Mutations in a nanobody designed against a bacterial BRCT domain-containing protein

A tryptophan on a β-strand is the most distinctive residue of this site on the target, a bacterial BRCT domain-containing protein. Nearby, a helix presents lysine, asparagine and arginine side chains.

Target sequence, possibly one domain of the protein: MRKAYLLVHSETLGSRDQVKAVLNRLPEVLTWRYDLPHSFYILSEADAGTLARRIREESGNKGRFIVTEIASNKYGWLTPESWYLINQKRTKPKS

Starting nanobody: QVQLVESGGGLVQAGGSLRLSCGASGTTFIFSYMGWYRQASGKQRELVASINDRGGIRYADSVKGRFTISRDNAKNTVYLQMNSLKPEDTAVYYCKAILDLDLIGFSYWGQGTQVTVSS

The predicted pose of the binder on its target:
Amino acid sequence: MRKAYLLVHSETLGSRDQVKAVLNRLPEVLTWRYDLPHSFYILSEADAGTLARRIREESGNKGRFIVTEIASNKYGWLTPESWYLINQKRTKPKS
Amino acid sequence: QVQLVESGGGLVQAGGSLRLSCGASGTTFIFSYMGWYRQASGKQRELVASINDRGGIRYADSVKGRFTISRDNAKNTVYLQMNSLKPEDTAVYYCKAILDLDLIGFSYWGQGTQVTVSS
């Protein structure tokens, strides 16, 4: 079952591009989306503990971050593309 | 739609070589990342080699010096040259590609190709 996660990280985990590279290498990551600074939305079938362990391992076993599944009780002001990913747990179809 | 199709797998004796190819169809996009992964029976899928769109390359320690990854953007194809194959290289090999559109990364996977290395 796909889940939508919020990753929030410090700079000690890496820059935006460094974190993107880590996510791209992980088979557990189906899709990521960047919207807010120092954070990513991630689609994965793995649980939070597995995803977090893999991220830390691929980042050199250092850095502070949290991965949390995005619950139904949520509100905010994001781009429509971010909401689509979070709520539908998939990317928009190609036009 | 985007599809990745692996080819070049098969049965080979230890010490032999194979060349894997992974072609992408359904897109003219240049992928920001292409990689080869493998999964042996009963084990987790692991990264074997990856190449980004700026020439950055990574290898798993177990294959360094024996495997070479390359890509041909005009053909939307990534290759894995596997030399000096060992029985422990036996696995299903999967191709992965990432389309990075700055704010979103789309992952695509192939169906896999079997590589079997006999002693």

Residues are numbered sequentially along each chain, without an antibody numbering scheme. Initially, the binder's CDR3 loop runs alongside the target's strand at Trp32, while CDR1, CDR2 and framework side chains gather around the target's Asn24, Arg25 and Pro27. All complexes are computer models, so every binding outcome is a prediction rather than a measurement. Each step mutates the reference, meaning the best design so far, and is compared with it.

Step 1. Phenylalanine goes in place of the binder's Asp100, a CDR3 residue that forms a salt bridge with the target's Lys20 and rests against Trp32. Computed binding goes down, and the mutation is dropped. The variant cannot be placed reliably on the target. Losing the charge that pairs with Lys20 is a likely cause.

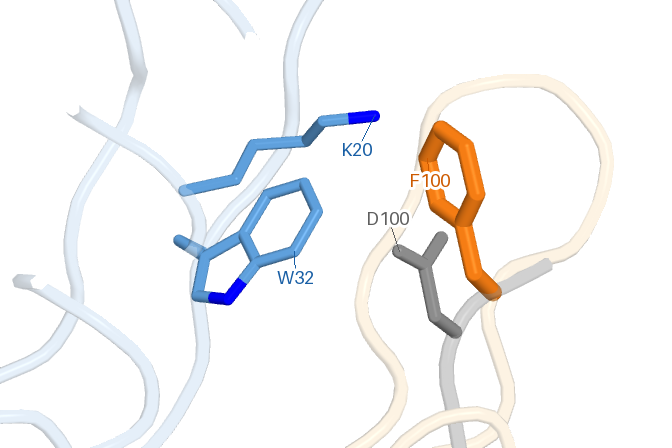
Phenylalanine in place of Asp100 near the target's Lys20 and Trp32, with the old side chain gray, the new one orange and target residues blue. Throughout, dashed lines are the polar contacts of just the one model drawn; some don't hold up in repeat predictions, and the text doesn't count them.

Step 2. The binder carries glutamate in place of Leu103, whose CDR3 backbone hydrogen-bonds to that of the target's Tyr34. The mutation is predicted to be tolerated, but brings no gain and is not kept. The backbone bond persists, as suits a contact that needs no particular side chain.

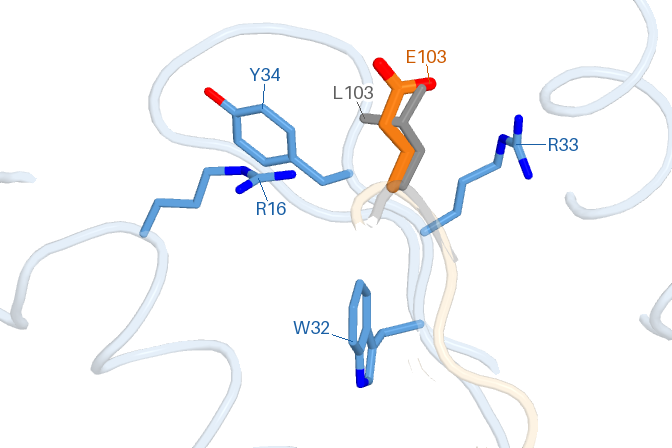
Glutamate in place of Leu103, with the target's Arg16, Trp32, Arg33 and Tyr34.

Step 3. Phenylalanine is put in place of the binder's Ile98, which lies in CDR3 against the target's Asn24. Predicted affinity holds level, and isoleucine stays. The ring touches Val29 and Trp32 as well as Asn24. The binder's Asp100 also gains a hydrogen bond to Asn24, and its Arg58 a salt bridge with the target's Glu58. There appears to be room for a ring, though the added contacts yield no evident benefit.

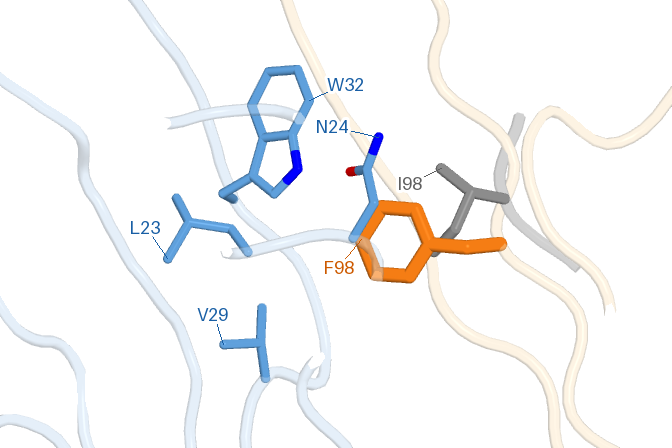
Phenylalanine in place of Ile98, with the target's Leu23, Asn24, Val29 and Trp32.

Step 4. The binder receives threonine in place of Tyr33 and glutamate in place of Gly105. Tyr33, in CDR1, leans against the target's Asn24 and Arg25, while Gly105, in CDR3, pairs with Trp32 through the backbone. Computed binding goes down sharply, and both mutations are discarded. No dependable binding mode emerges. The lost ring, crowding beside the strand, or both could be responsible.

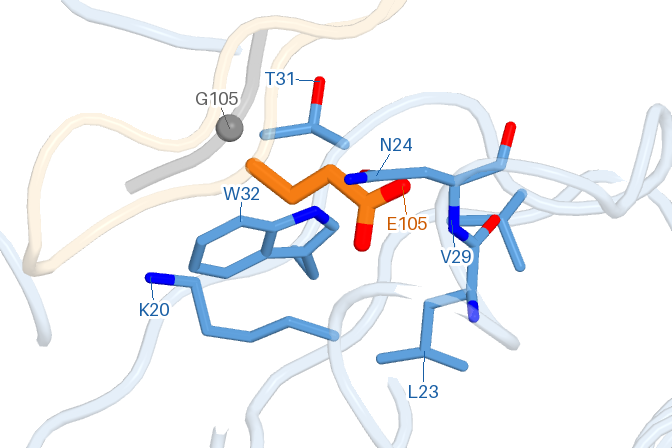
Glutamate in place of Gly105, overlaid on the reference pose, with the target's Lys20, Leu23, Asn24, Val29, Thr31 and Trp32.

Step 5. Aspartate is introduced in place of the binder's Gly26, a CDR1 residue with no lasting hold on the target. The modelled interface is essentially unchanged, and the reference stands. Aspartate also stays clear of the target, so its charge presumably finds no partner there.

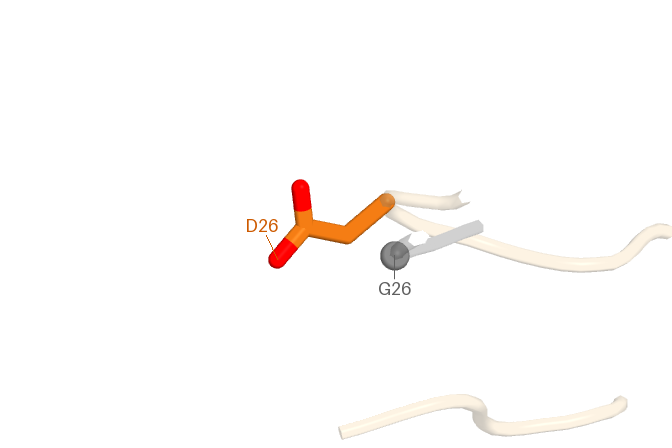
Aspartate in place of Gly26, with no target residue near enough to draw.

Step 6. Proline goes in place of the binder's Gly105, the backbone partner of the target's Trp32. This is predicted to be severely damaging and is not adopted. The binder's position becomes uncertain. Proline lacks an amide hydrogen and restricts the backbone, either of which could disrupt pairing with the strand.

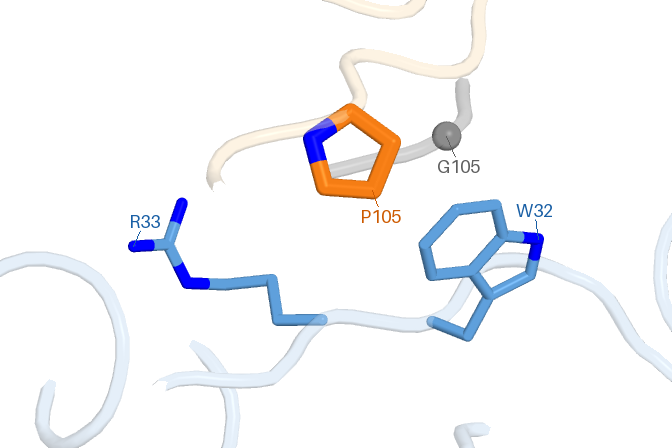
Proline in place of Gly105, with the target's Trp32 and Arg33.

Step 7. The binder carries tryptophan in place of Gly105, again at the backbone bond to the target's Trp32. Predicted affinity falls steeply, and glycine remains. The model offers no trustworthy arrangement of the complex. Tryptophan retains an amide hydrogen, so the difficulty probably lies in bulk or lost backbone freedom.

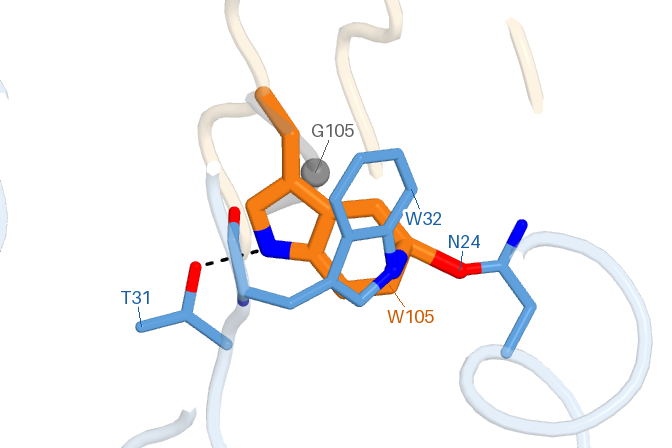
Tryptophan in place of Gly105, with the target's Asn24, Thr31 and Trp32.

Step 8. Glutamine is put in place of the binder's Leu103, which meets the target's Tyr34 backbone to backbone. Computed binding scarcely moves, so leucine stays. Glutamine preserves that bond, adds another to the Tyr34 backbone and rests against the residue, but the binder's Asp102 loses its salt bridge with the target's Arg16. These changes may offset each other.

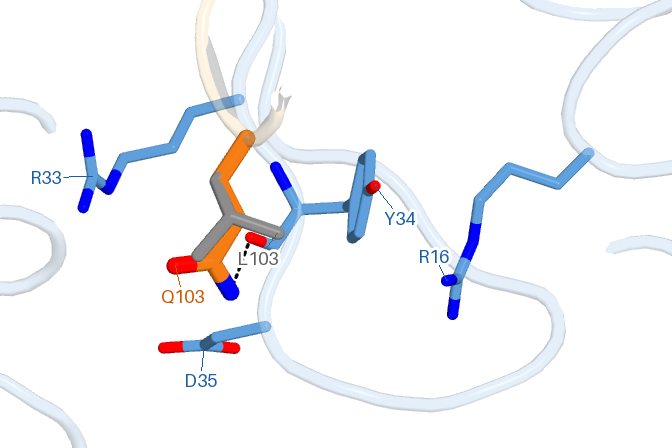
Glutamine in place of Leu103, with the target's Arg16, Arg33, Tyr34 and Asp35.

Step 9. Leucine goes in place of the binder's Gly105, whose main chain bonds to the target's Trp32. The mutation is predicted to diminish binding greatly and is set aside. Once more, the complex has no well-defined geometry. Results with proline, tryptophan and leucine suggest that the position needs glycine's small size or its backbone freedom.

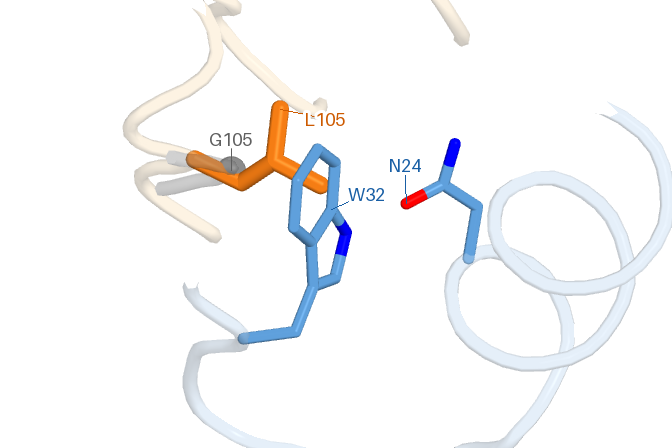
Leucine in place of Gly105, overlaid on the reference pose, with the target's Asn24 and Trp32.

Step 10. The binder receives glycine in place of Leu103, the backbone partner of the target's Tyr34. Predicted affinity rises markedly, and this variant becomes the reference. The Tyr34 bond survives, and the binder's framework Tyr37 gains a hydrogen bond to the backbone of the target's Asn24. The binder's Asp102 loses both its Arg16 salt bridge and its backbone bond to Lys20. These contacts do not readily explain the gain. Since glutamate and glutamine are neutral here, glycine may permit a turn that other residues strain.

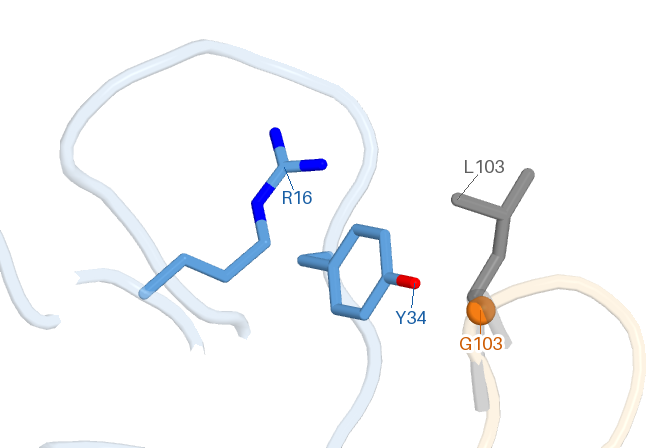
Glycine in place of Leu103, with the target's Arg16 and Tyr34.

Step 11. Threonine is introduced in place of the binder's Phe106, a CDR3 residue now lying against the target's Thr91 and Lys94. The modelled interface improves, and the mutation is carried forward. Threonine only grazes Leu30, Thr31 and Thr91. The binder's Ser107, however, regains contact with the target's Leu30 and hydrogen bonds to the Val29 and Leu30 backbone, while Tyr37 loses its bond to Asn24. A smaller side chain may let the loop settle closer to the strand.

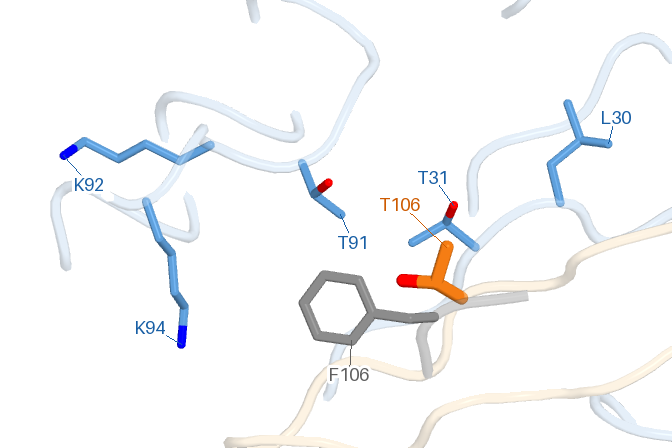
Threonine in place of Phe106, with the target's Leu30, Thr31, Thr91, Lys92 and Lys94.

Step 12. Valine goes in place of the binder's Tyr33, whose ring covers the target's Asn24 and Arg25. Computed binding goes down substantially, so tyrosine is retained. Valine just brushes Asn24, and the binder's Ser107 loses some of its hold on the target's Leu30. Like threonine in step 4, valine is probably too short to replace a broad ring against the helix.

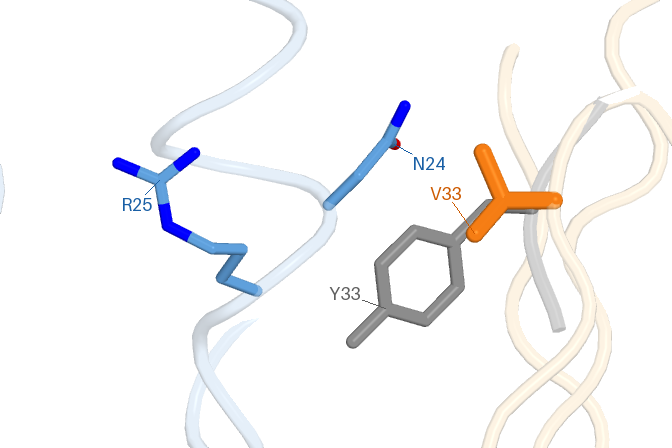
Valine in place of Tyr33, with the target's Asn24 and Arg25.

Step 13. The binder carries tyrosine in place of Asp100 and glutamate in place of Gly103. Asp100 engages the target's Lys20 and Trp32, and Gly103 bonds to the Tyr34 backbone. The combination is predicted to be highly damaging, and neither mutation is kept. Tyrosine touches Lys20, Asn24 and Trp32 and hydrogen-bonds to Asn24, but cannot form the salt bridge. Glutamate keeps the backbone bond and lies against Tyr34. Lost charge, lost flexibility or both may be responsible.

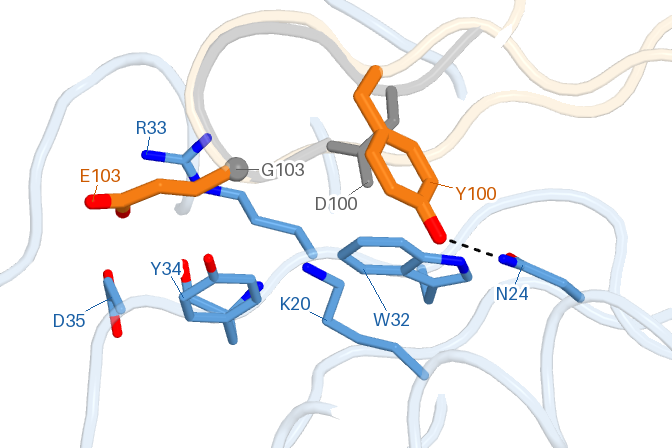
Tyrosine in place of Asp100 and glutamate in place of Gly103, with the target's Lys20, Asn24, Trp32, Arg33, Tyr34 and Asp35.

Step 14. Tyrosine alone is put in place of the binder's Asp100, which pairs with the target's Lys20 and touches Trp32. Predicted affinity falls a long way, leaving the reference as it is. Tyrosine contacts only Trp32, although the binder's Tyr37 recovers its bond to the target's Asn24 backbone. This mutation could thus account for step 13 by itself. As with phenylalanine, a ring seems a poor substitute for the carboxylate facing Lys20.

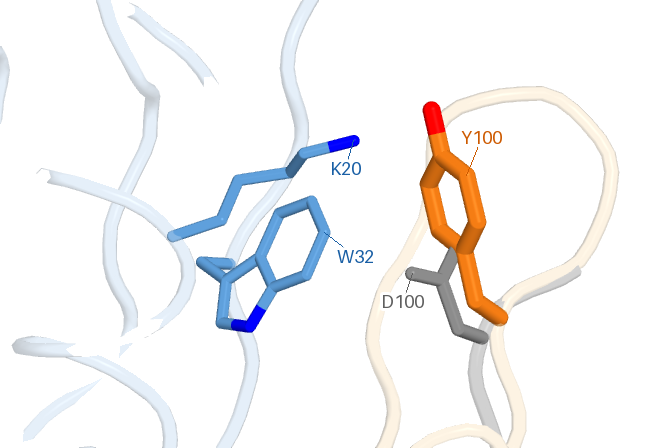
Tyrosine in place of Asp100, with the target's Lys20 and Trp32.

Step 15. In CDR3, the binder receives threonine in place of Ile104 and alanine in place of Ser107. Ile104 rests against the target's Arg33, while Ser107 touches Leu30 and hydrogen-bonds to the Val29 and Leu30 backbone. The pair is predicted to boost binding and enters the reference. Threonine stays against Arg33 and adds a hydrogen bond to it. Alanine gives up the hydroxyl's bonds but still touches Leu30 and pairs with its backbone. A polar partner plausibly suits the arginine, but neither mutation is tested alone.

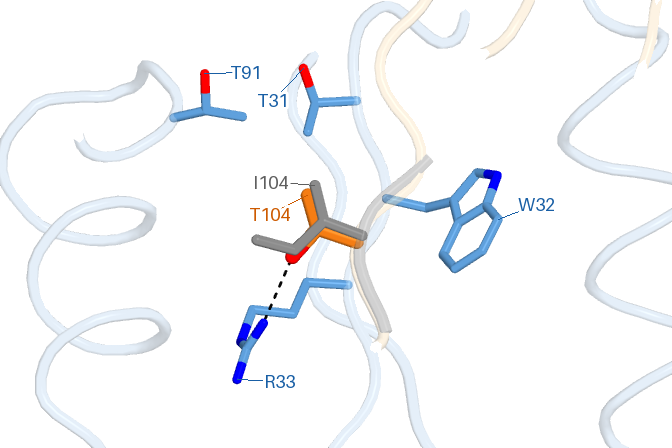
Threonine in place of Ile104, with the target's Thr31, Trp32, Arg33 and Thr91.

Step 16. Serine goes in place of the binder's Thr106, which lightly touches the target's Leu30, Thr31 and Thr91. Computed binding stays about the same, and threonine is kept. Serine forms a hydrogen bond to Thr91 without evident benefit, suggesting that small size matters more here than a specific contact.

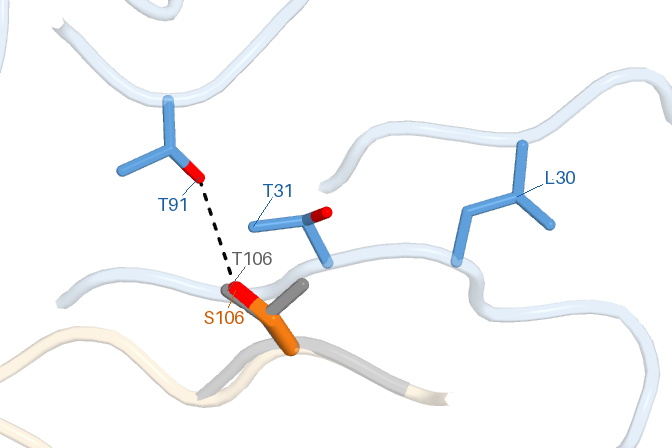
Serine in place of Thr106, with the target's Leu30, Thr31 and Thr91.

The best design overall comes from step 15, with Gly103, Thr104, Thr106 and Ala107 as its changes from the start. Its interface is modelled with confidence, and its predicted binding is far better than that of the starting nanobody.

Final nanobody: QVQLVESGGGLVQAGGSLRLSCGASGTTFIFSYMGWYRQASGKQRELVASINDRGGIRYADSVKGRFTISRDNAKNTVYLQMNSLKPEDTAVYYCKAILDLDGTGTAYWGQGTQVTVSS

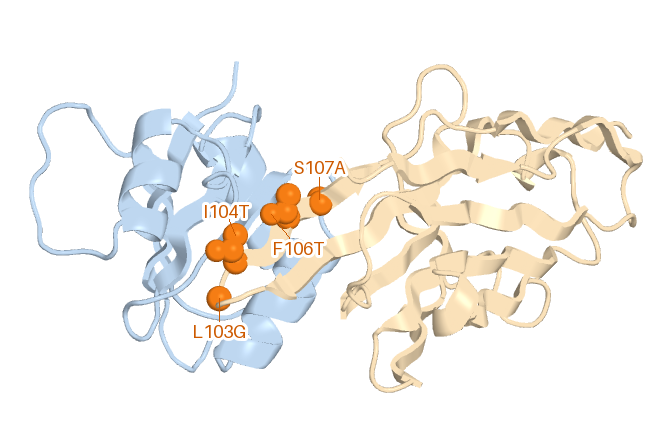
The final complex, with the target pale blue, the binder pale orange and side chains that differ from the start as orange spheres.

Against this target, the predictions favor a CDR3 with small side chains that follows the strand closely. Binder positions 103, 105 and 107 pair through the backbone with the target's Tyr34, Trp32 and Leu30, respectively. Glycine is preferred at 103 and 105, and threonine or serine at 106. Threonine at 104, facing Arg33, and alanine at 107 are supported as a pair.

At the helix, the predictions favor the binder's acidic Asp100 opposite the target's Lys20 and its aromatic Tyr33 over Asn24 and Arg25, while position 98 accepts isoleucine or phenylalanine. The binder's Tyr37, Leu47, Arg58, Lys96 and Trp109 complete the contact from Asn24 to Pro27 but are untested. The changes to avoid are replacing Gly105, shortening Tyr33 and exchanging Asp100 for an aromatic residue.